Student: How can a binder grip a surface that mixes greasy side chains with exposed backbone and charged groups? The target is Protein yippee-like, from Pentapetalae, and the starting design is an 83-residue minibinder.

Target: MHSVAVCFTAIFGSSFGGCRNQVSLHDDIIAKTFQGRYGRGFLFSHAMNIVVGPKEDRHLMTGLHTVADVYCGDCHEVLGWKYERAYEASQKYKEGKFILEKSKIVMENW

Starting design: PKSPEEILEEINPELAKEAKKIAKEKAKEVLKQKGISIEKAQFKFMNYASEYFEKKGYKNFEQNSPEGNLIAKMFLEELKKQQ

Here is the predicted structure of the unmutated complex.
């Protein structure tokens, strides 16, 4: 039995009750101690059913990075970002990984 | 110019002391492992450090914080030093 990470956003005016798009797996969590935009974020090794937005260079608290916002493929809500490139050697371990906001997802049994 | 350790000591001397301790210990462990990449070693260390510090009562420790950044640099420096 494995838990999945699903998009958990309210869709006002929709005939859906809310989004339940599967965007990752619980087993793909590789760190729980990251700061996102809206509180804690989880670092995931993989994400699915998402859209990666435009790449942007940003000076983060951990140095220069190229990042891209990550959107739910179904409801289009922003879920977090992807680390496209890290320019500091000490930060390269994050490359290719996804921050998904804890407030934007829930874990469900499947 | 101040080292990552010296900067962290100014911010939180207790955190810096513990970070130096675990960086040295884990660098020794990693260097015994044949074929491990620096990126994998860095990943394993930062996850270990996160758990270590939360168990020590540093609630709100975040890998992508200024303190987390300094600790990441300290580990990389230890790897180079012990090679």
């Amino acid at each position: 039995m494995h838990s999945v990470a699903v998009c958990f956003t309210a869709i006002f005016g929709s005939s859906f009750g809310g989004c339940r798009n599967q965007v990752s797996l619980h087993d793909d969590i590789i760190a729980k101690t990251f700061q996102g935009r809206y509180g804690r974020g989880f670092l995931f090794s993989h994400a699915m059913n998402i859209v990666v937005g435009p790449k942007e260079d940003r000076h983060l608290m951990t140095g220069l990075h190229t990042v891209a916002d990550v959107y739910c493929g179904d409801c289009h809500e922003v879920l977090g970002w992807k680390y496209e490139r890290a320019y500091e050697a000490s930060q390269k371990y994050k490359e290719g990984k996804f921050i998904l906001e804890k407030s934007k997802i829930v874990m469900e049994n499947w | 110019p101040k080292s990552p350790e010296e900067i962290l000591e100014e911010i939180n001397p207790e955190l810096a002391k513990e970070a130096k301790k675990i960086a040295k210990e884990k660098a020794k462990e990693v260097l015994k492992q044949k074929g491990i990449s620096i990126e994998k070693a860095q990943f394993k260390f930062m996850n270990y450090a996160s758990e270590y510090f939360e168990k020590k009562g540093y609630k709100n420790f975040e890998q992508n914080s200024p303190e987390g950044n300094l600790i990441a640099k300290m580990f990389l420096e230890e790897l180079k030093k012990q090679q």

Tutor: It has to cover the nonpolar patches while offering partners to polar groups that lose their water. All structures and binding effects here are computed, and would take experiments to confirm.

Student: How does p.Asn47Asp change affinity for the target?

Tutor: It probably lowers it sharply. Binder Asn47, in helix 3, hydrogen-bonds to the backbone of target Ile30, and the variant has no reliable placement. Aspartate is similar in shape but cannot donate a hydrogen bond, which may be the trouble.

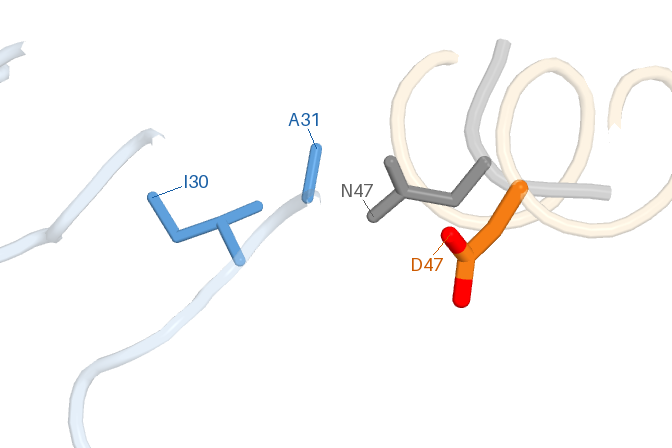
Here p.Asn47Asp appears beside target Ile30 and Ala31, with the old side chain gray, the new one orange and target residues blue. In every panel, a dashed line is a polar contact in that particular model; only those that persist from model to model count as bonds in the text.

Student: Does p.Gln42Ala improve recognition of the target?

Tutor: No, predicted recognition is far worse. Binder Gln42 rests against target Ser90 and Tyr93 and hydrogen-bonds to the Ser90 backbone. Alanine, presumably too short to do the same, leaves the docking uncertain.

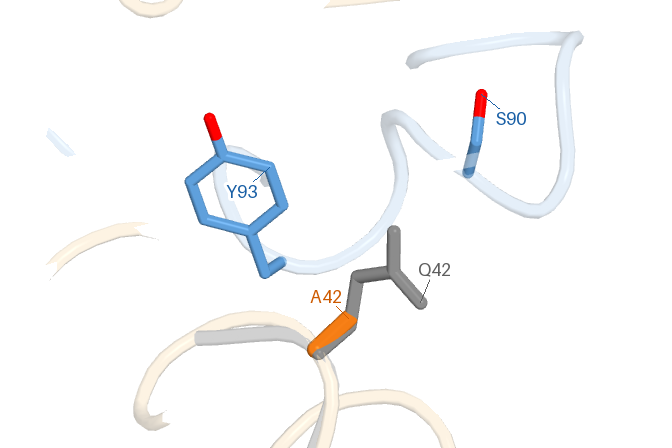
The replacement p.Gln42Ala is shown with target Ser90 and Tyr93.

Student: In which direction does p.Asn47Gly push binding?

Tutor: Downward, by prediction, with no dependable bound structure. Glycine has no side chain to reach the target's Ile30 backbone, and may also loosen the helix.

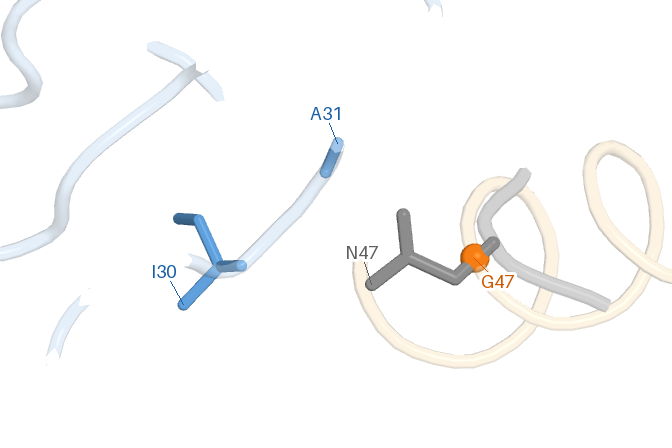
Target Ile30 and Ala31 accompany p.Asn47Gly.

Student: What does p.Glu54Thr do to affinity?

Tutor: It probably leaves it about the same. Binder Glu54 forms a salt bridge with target Arg40, whereas threonine makes no lasting contact, so that bridge seems to be worth little. The starting sequence remains the working design.

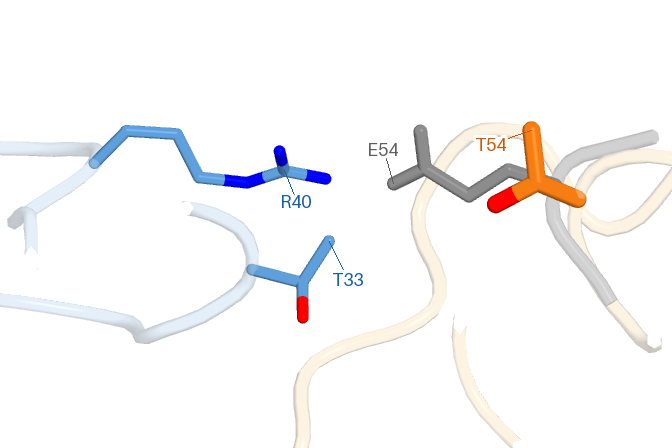
This view shows p.Glu54Thr with target Thr33 and Arg40.

Student: Is recognition better with p.Phe61Leu?

Tutor: No, it is predicted to be much worse, with no trustworthy pose. Binder Phe61 hydrogen-bonds to target Arg40 through its backbone, which leucine shares, so the contacts don't explain this. Perhaps the ring supports the binder's own loop.

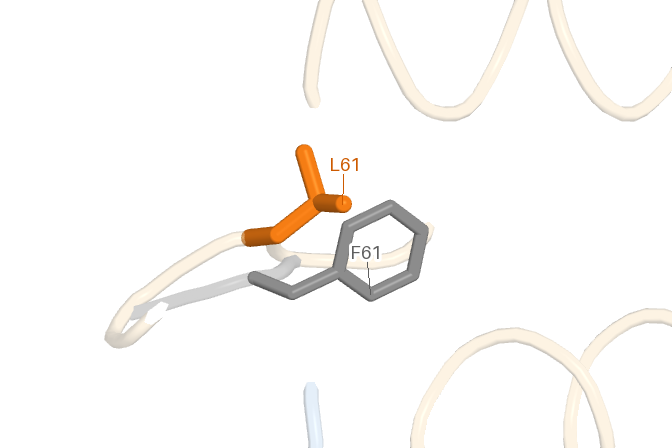
The replacement p.Phe61Leu has no target residue near enough to draw.

Student: Which way does p.Phe43Asp move binding?

Tutor: Steeply downward in the model. Binder Phe43 lies against target Ile30 and Tyr93, while the variant finds no convincing fit. Burying a charge against these largely nonpolar groups is likely costly.

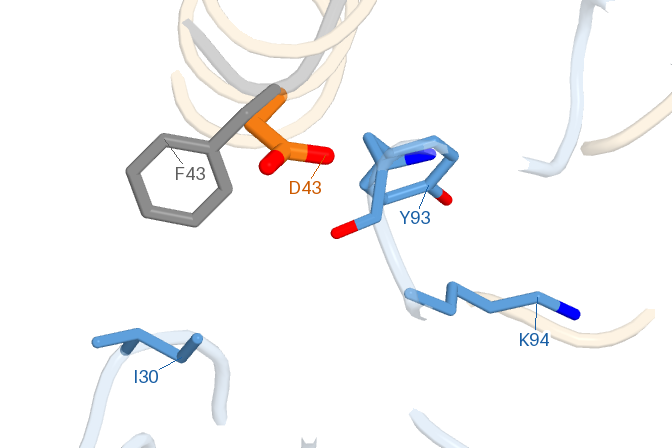
Overlaid on the earlier pose, p.Phe43Asp appears with target Ile30, Tyr93 and Lys94.

Student: How does p.Met46Phe affect affinity?

Tutor: It probably lowers it greatly. The binder's flexible Met46 leans on target Tyr93. With phenylalanine the placement becomes doubtful, possibly because a rigid ring cannot fit the same space.

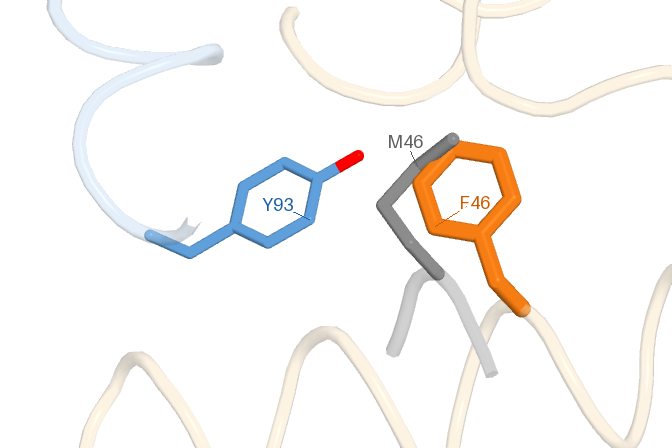
Target Tyr93 is drawn beside p.Met46Phe.

Student: Does p.Gln63Asp confer better recognition?

Tutor: No, computed recognition falls heavily, and no clear pose emerges. Binder Gln63 pairs backbone to backbone with target Thr33, also hydrogen-bonds to Thr33 and Tyr93, and touches Phe34. Shorter, charged aspartate probably cannot sustain that network.

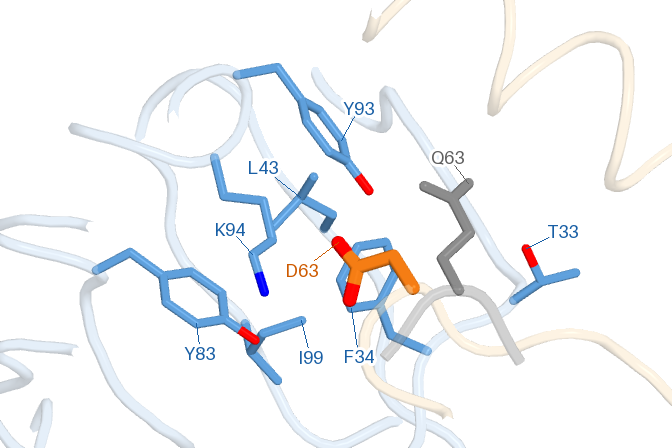
Overlaid on the earlier pose, p.Gln63Asp appears among target residues including Thr33, Phe34 and Tyr93.

Student: Where does p.Asn64Asp send binding?

Tutor: Far downward, the prediction says. Binder Asn64 sits against target Phe34 and Gln35 and hydrogen-bonds to the Gln35 backbone. The variant cannot be placed reliably, suggesting that the neutral amide matters here too.

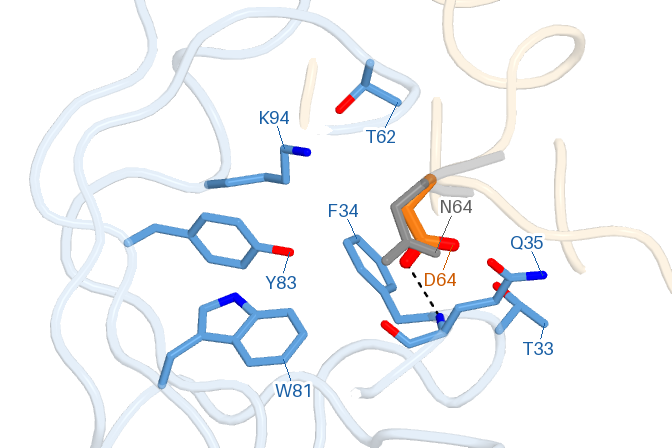
Target residues around p.Asn64Asp include Thr33, Phe34 and Gln35.

Student: How does p.Glu62Lys change affinity?

Tutor: It probably raises it greatly, and this becomes the working design. Binder Glu62 touches target Gln35 and forms a salt bridge with Arg40; lysine lies along Thr33, Phe34 and Gln35. That broader packing may outweigh both the like charge near Arg40 and the loss of binder Phe61's backbone hydrogen bond to it.

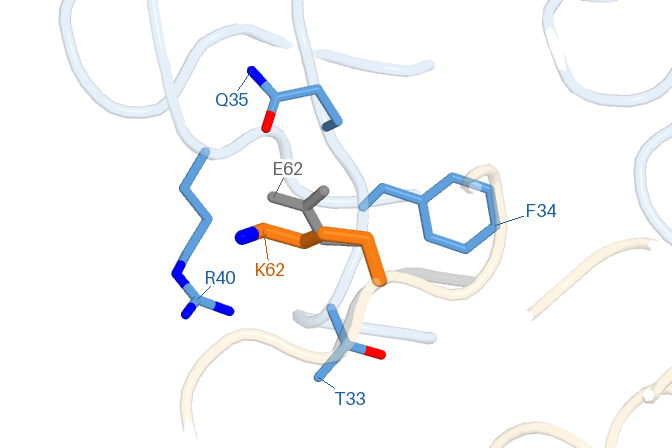
The replacement p.Glu62Lys is shown with target Thr33, Phe34, Gln35 and Arg40.

Student: Does adding p.Met46Val improve recognition?

Tutor: No, modelled recognition is far poorer, and the docking is uncertain. Valine may fall short of target Tyr93, which methionine reaches, and its branched shape suits helices less well.

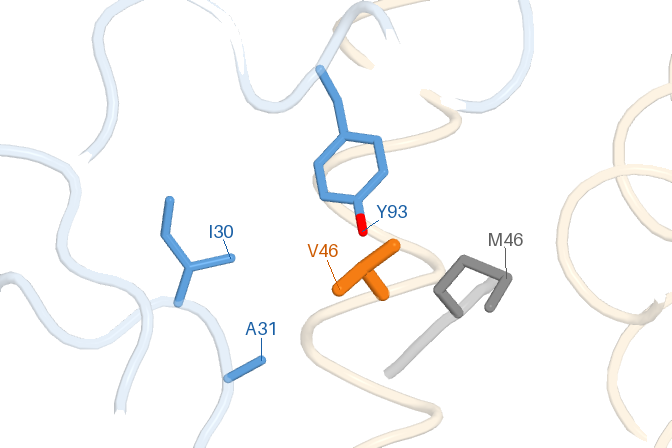
Target Ile30, Ala31 and Tyr93 accompany p.Met46Val.

Student: In which direction does p.Phe43Leu push binding?

Tutor: Strongly upward, by prediction, so it joins p.Glu62Lys in the working design. Both side chains meet target Ile30 and Tyr93, so the contacts alone don't explain the gain. The smaller leucine may settle there more comfortably.

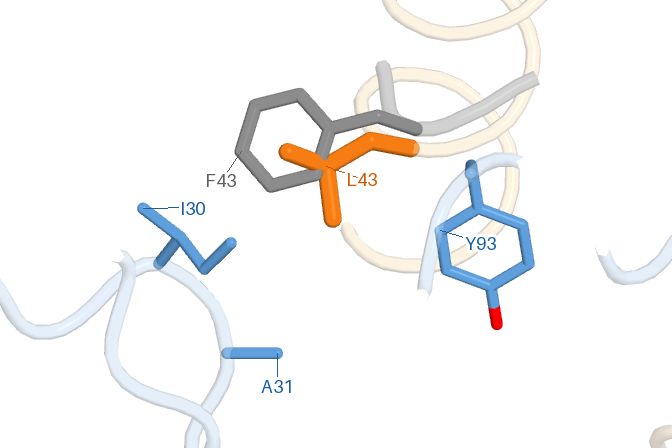
This view shows p.Phe43Leu with target Ile30, Ala31 and Tyr93.

Student: What does p.Gln42Val do to affinity?

Tutor: It probably lowers it. Valine keeps glutamine's contact with target Tyr93 but not Ser90. Tyr93 also loses its packing with binder Met46 and its hydrogen bond with binder Gln63. Binder Asn69 gains hydrogen bonds to target Ser90 and the Thr62 backbone, plus packing against Gln91, apparently too little to compensate.

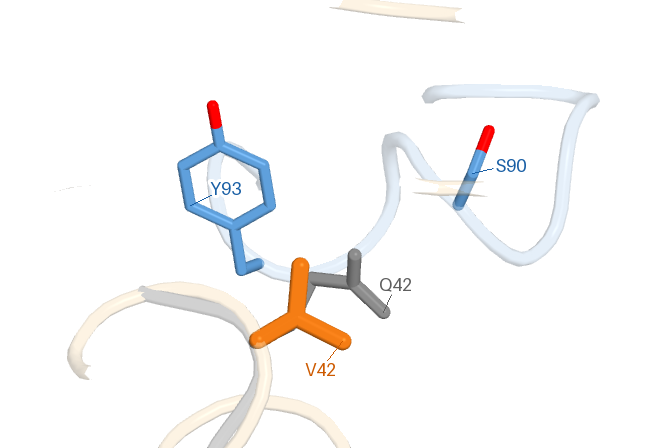
Target Ser90 and Tyr93 are drawn beside p.Gln42Val.

Student: Is the target better recognized with p.Asn64His?

Tutor: No, predicted recognition worsens greatly, with no dependable pose. Histidine can donate hydrogen bonds, but its ring may not fit where asparagine meets target Phe34 and Gln35.

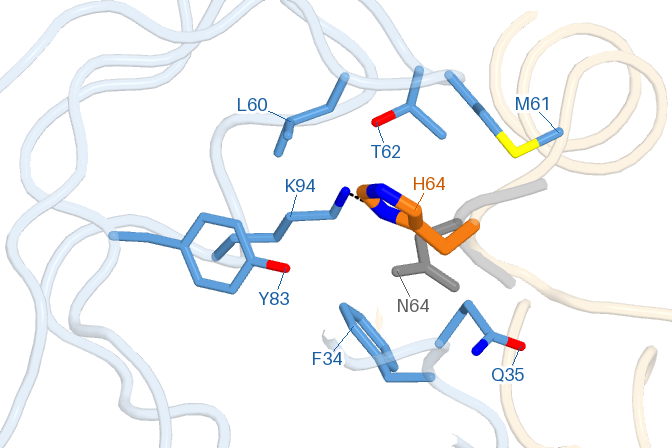
Target residues around p.Asn64His include Phe34, Gln35, Met61 and Thr62.

Student: Which way does p.Gln63Arg move binding?

Tutor: Sharply downward in the model, leaving the placement unresolved. Arginine is probably too long to reproduce glutamine's bonds to target Thr33 and Tyr93. Aspartate also fares badly, so length and neutrality may both matter.

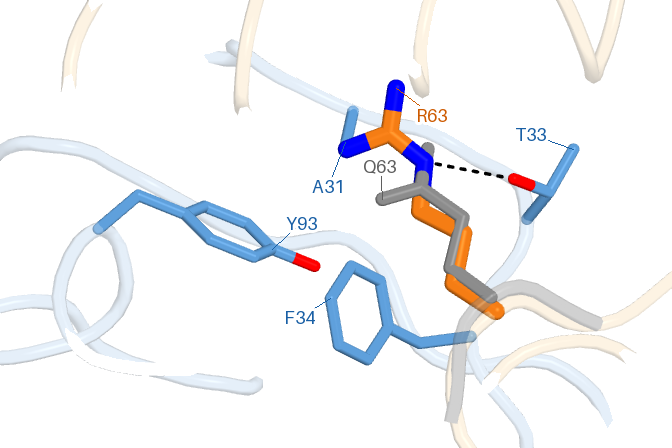
The replacement p.Gln63Arg appears with target Ala31, Thr33, Phe34 and Tyr93.

Student: How does p.Leu43Asp alter affinity?

Tutor: It probably lowers it severely. Leucine's packing against target Ile30 and Tyr93 gives way to an uncertain fit. As in the earlier aspartate trial here, the patch seems to need a nonpolar partner.

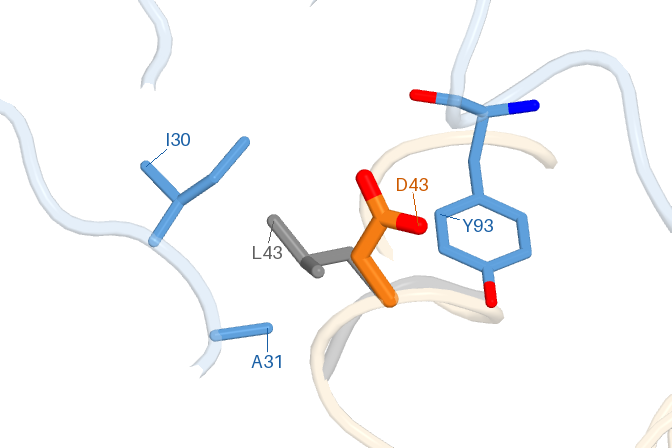
Overlaid on the earlier pose, p.Leu43Asp appears with target Ile30, Ala31 and Tyr93.

Student: Does p.Lys73Gln improve recognition?

Tutor: No, computed recognition is essentially unaffected, and the working design keeps lysine. Binder Lys73, in helix 4, only grazes target Glu88 and Ser90, and glutamine just brushes Ser90, so little seems to be at stake.

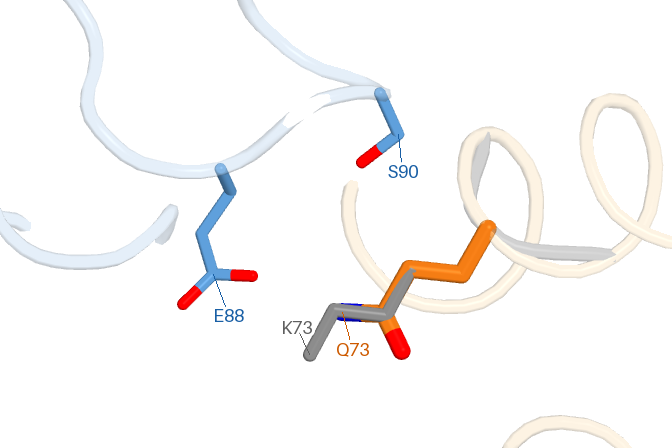
Target Glu88 and Ser90 accompany p.Lys73Gln.

Student: Which design is best overall?

Tutor: The one carrying p.Phe43Leu + p.Glu62Lys. It is predicted to bind far better than the start, and its interface is modelled with confidence.

Final design: PKSPEEILEEINPELAKEAKKIAKEKAKEVLKQKGISIEKAQLKFMNYASEYFEKKGYKNFKQNSPEGNLIAKMFLEELKKQQ

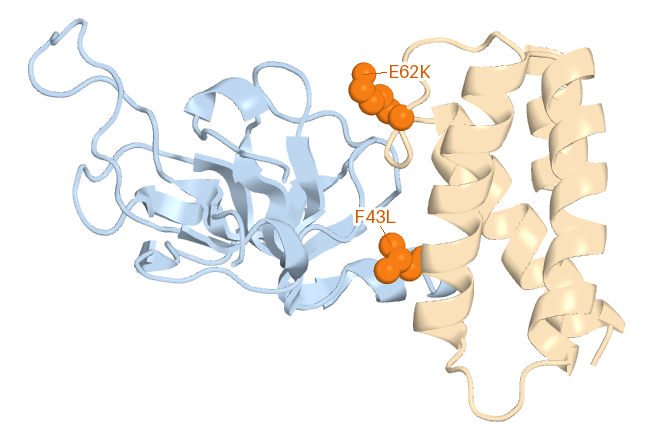
The final complex shows the target in pale blue and the binder in pale orange, with binder Leu43 and Lys62 as orange spheres.

Student: What does this target want from a binder?

Tutor: On binder helix 3, the predictions favor nonpolar side chains of a particular shape: Leu43 against target Ile30 and Tyr93, and flexible Met46 against Tyr93. They also favor neutral amides, with binder Gln42 reaching target Ser90 and Tyr93, and binder Asn47 bonding to the Ile30 backbone.

In the binder's loop, they favor the long Lys62 and the amides Gln63 and Asn64, all lying along target Thr33 to Gln35, with binder Phe61 retained. On helix 4, binder Pro66, Asn69 and Leu76 add contacts, though no trial replaces them.

The predictions argue against aspartate at binder positions 43, 47, 63 and 64, against shortening Gln42 or Asn47, against enlarging Gln63 or Asn64, and against phenylalanine or valine at 46. Salt bridges to target Arg40 appear dispensable, while close packing and well-placed amide hydrogen bonds seem to carry the interface.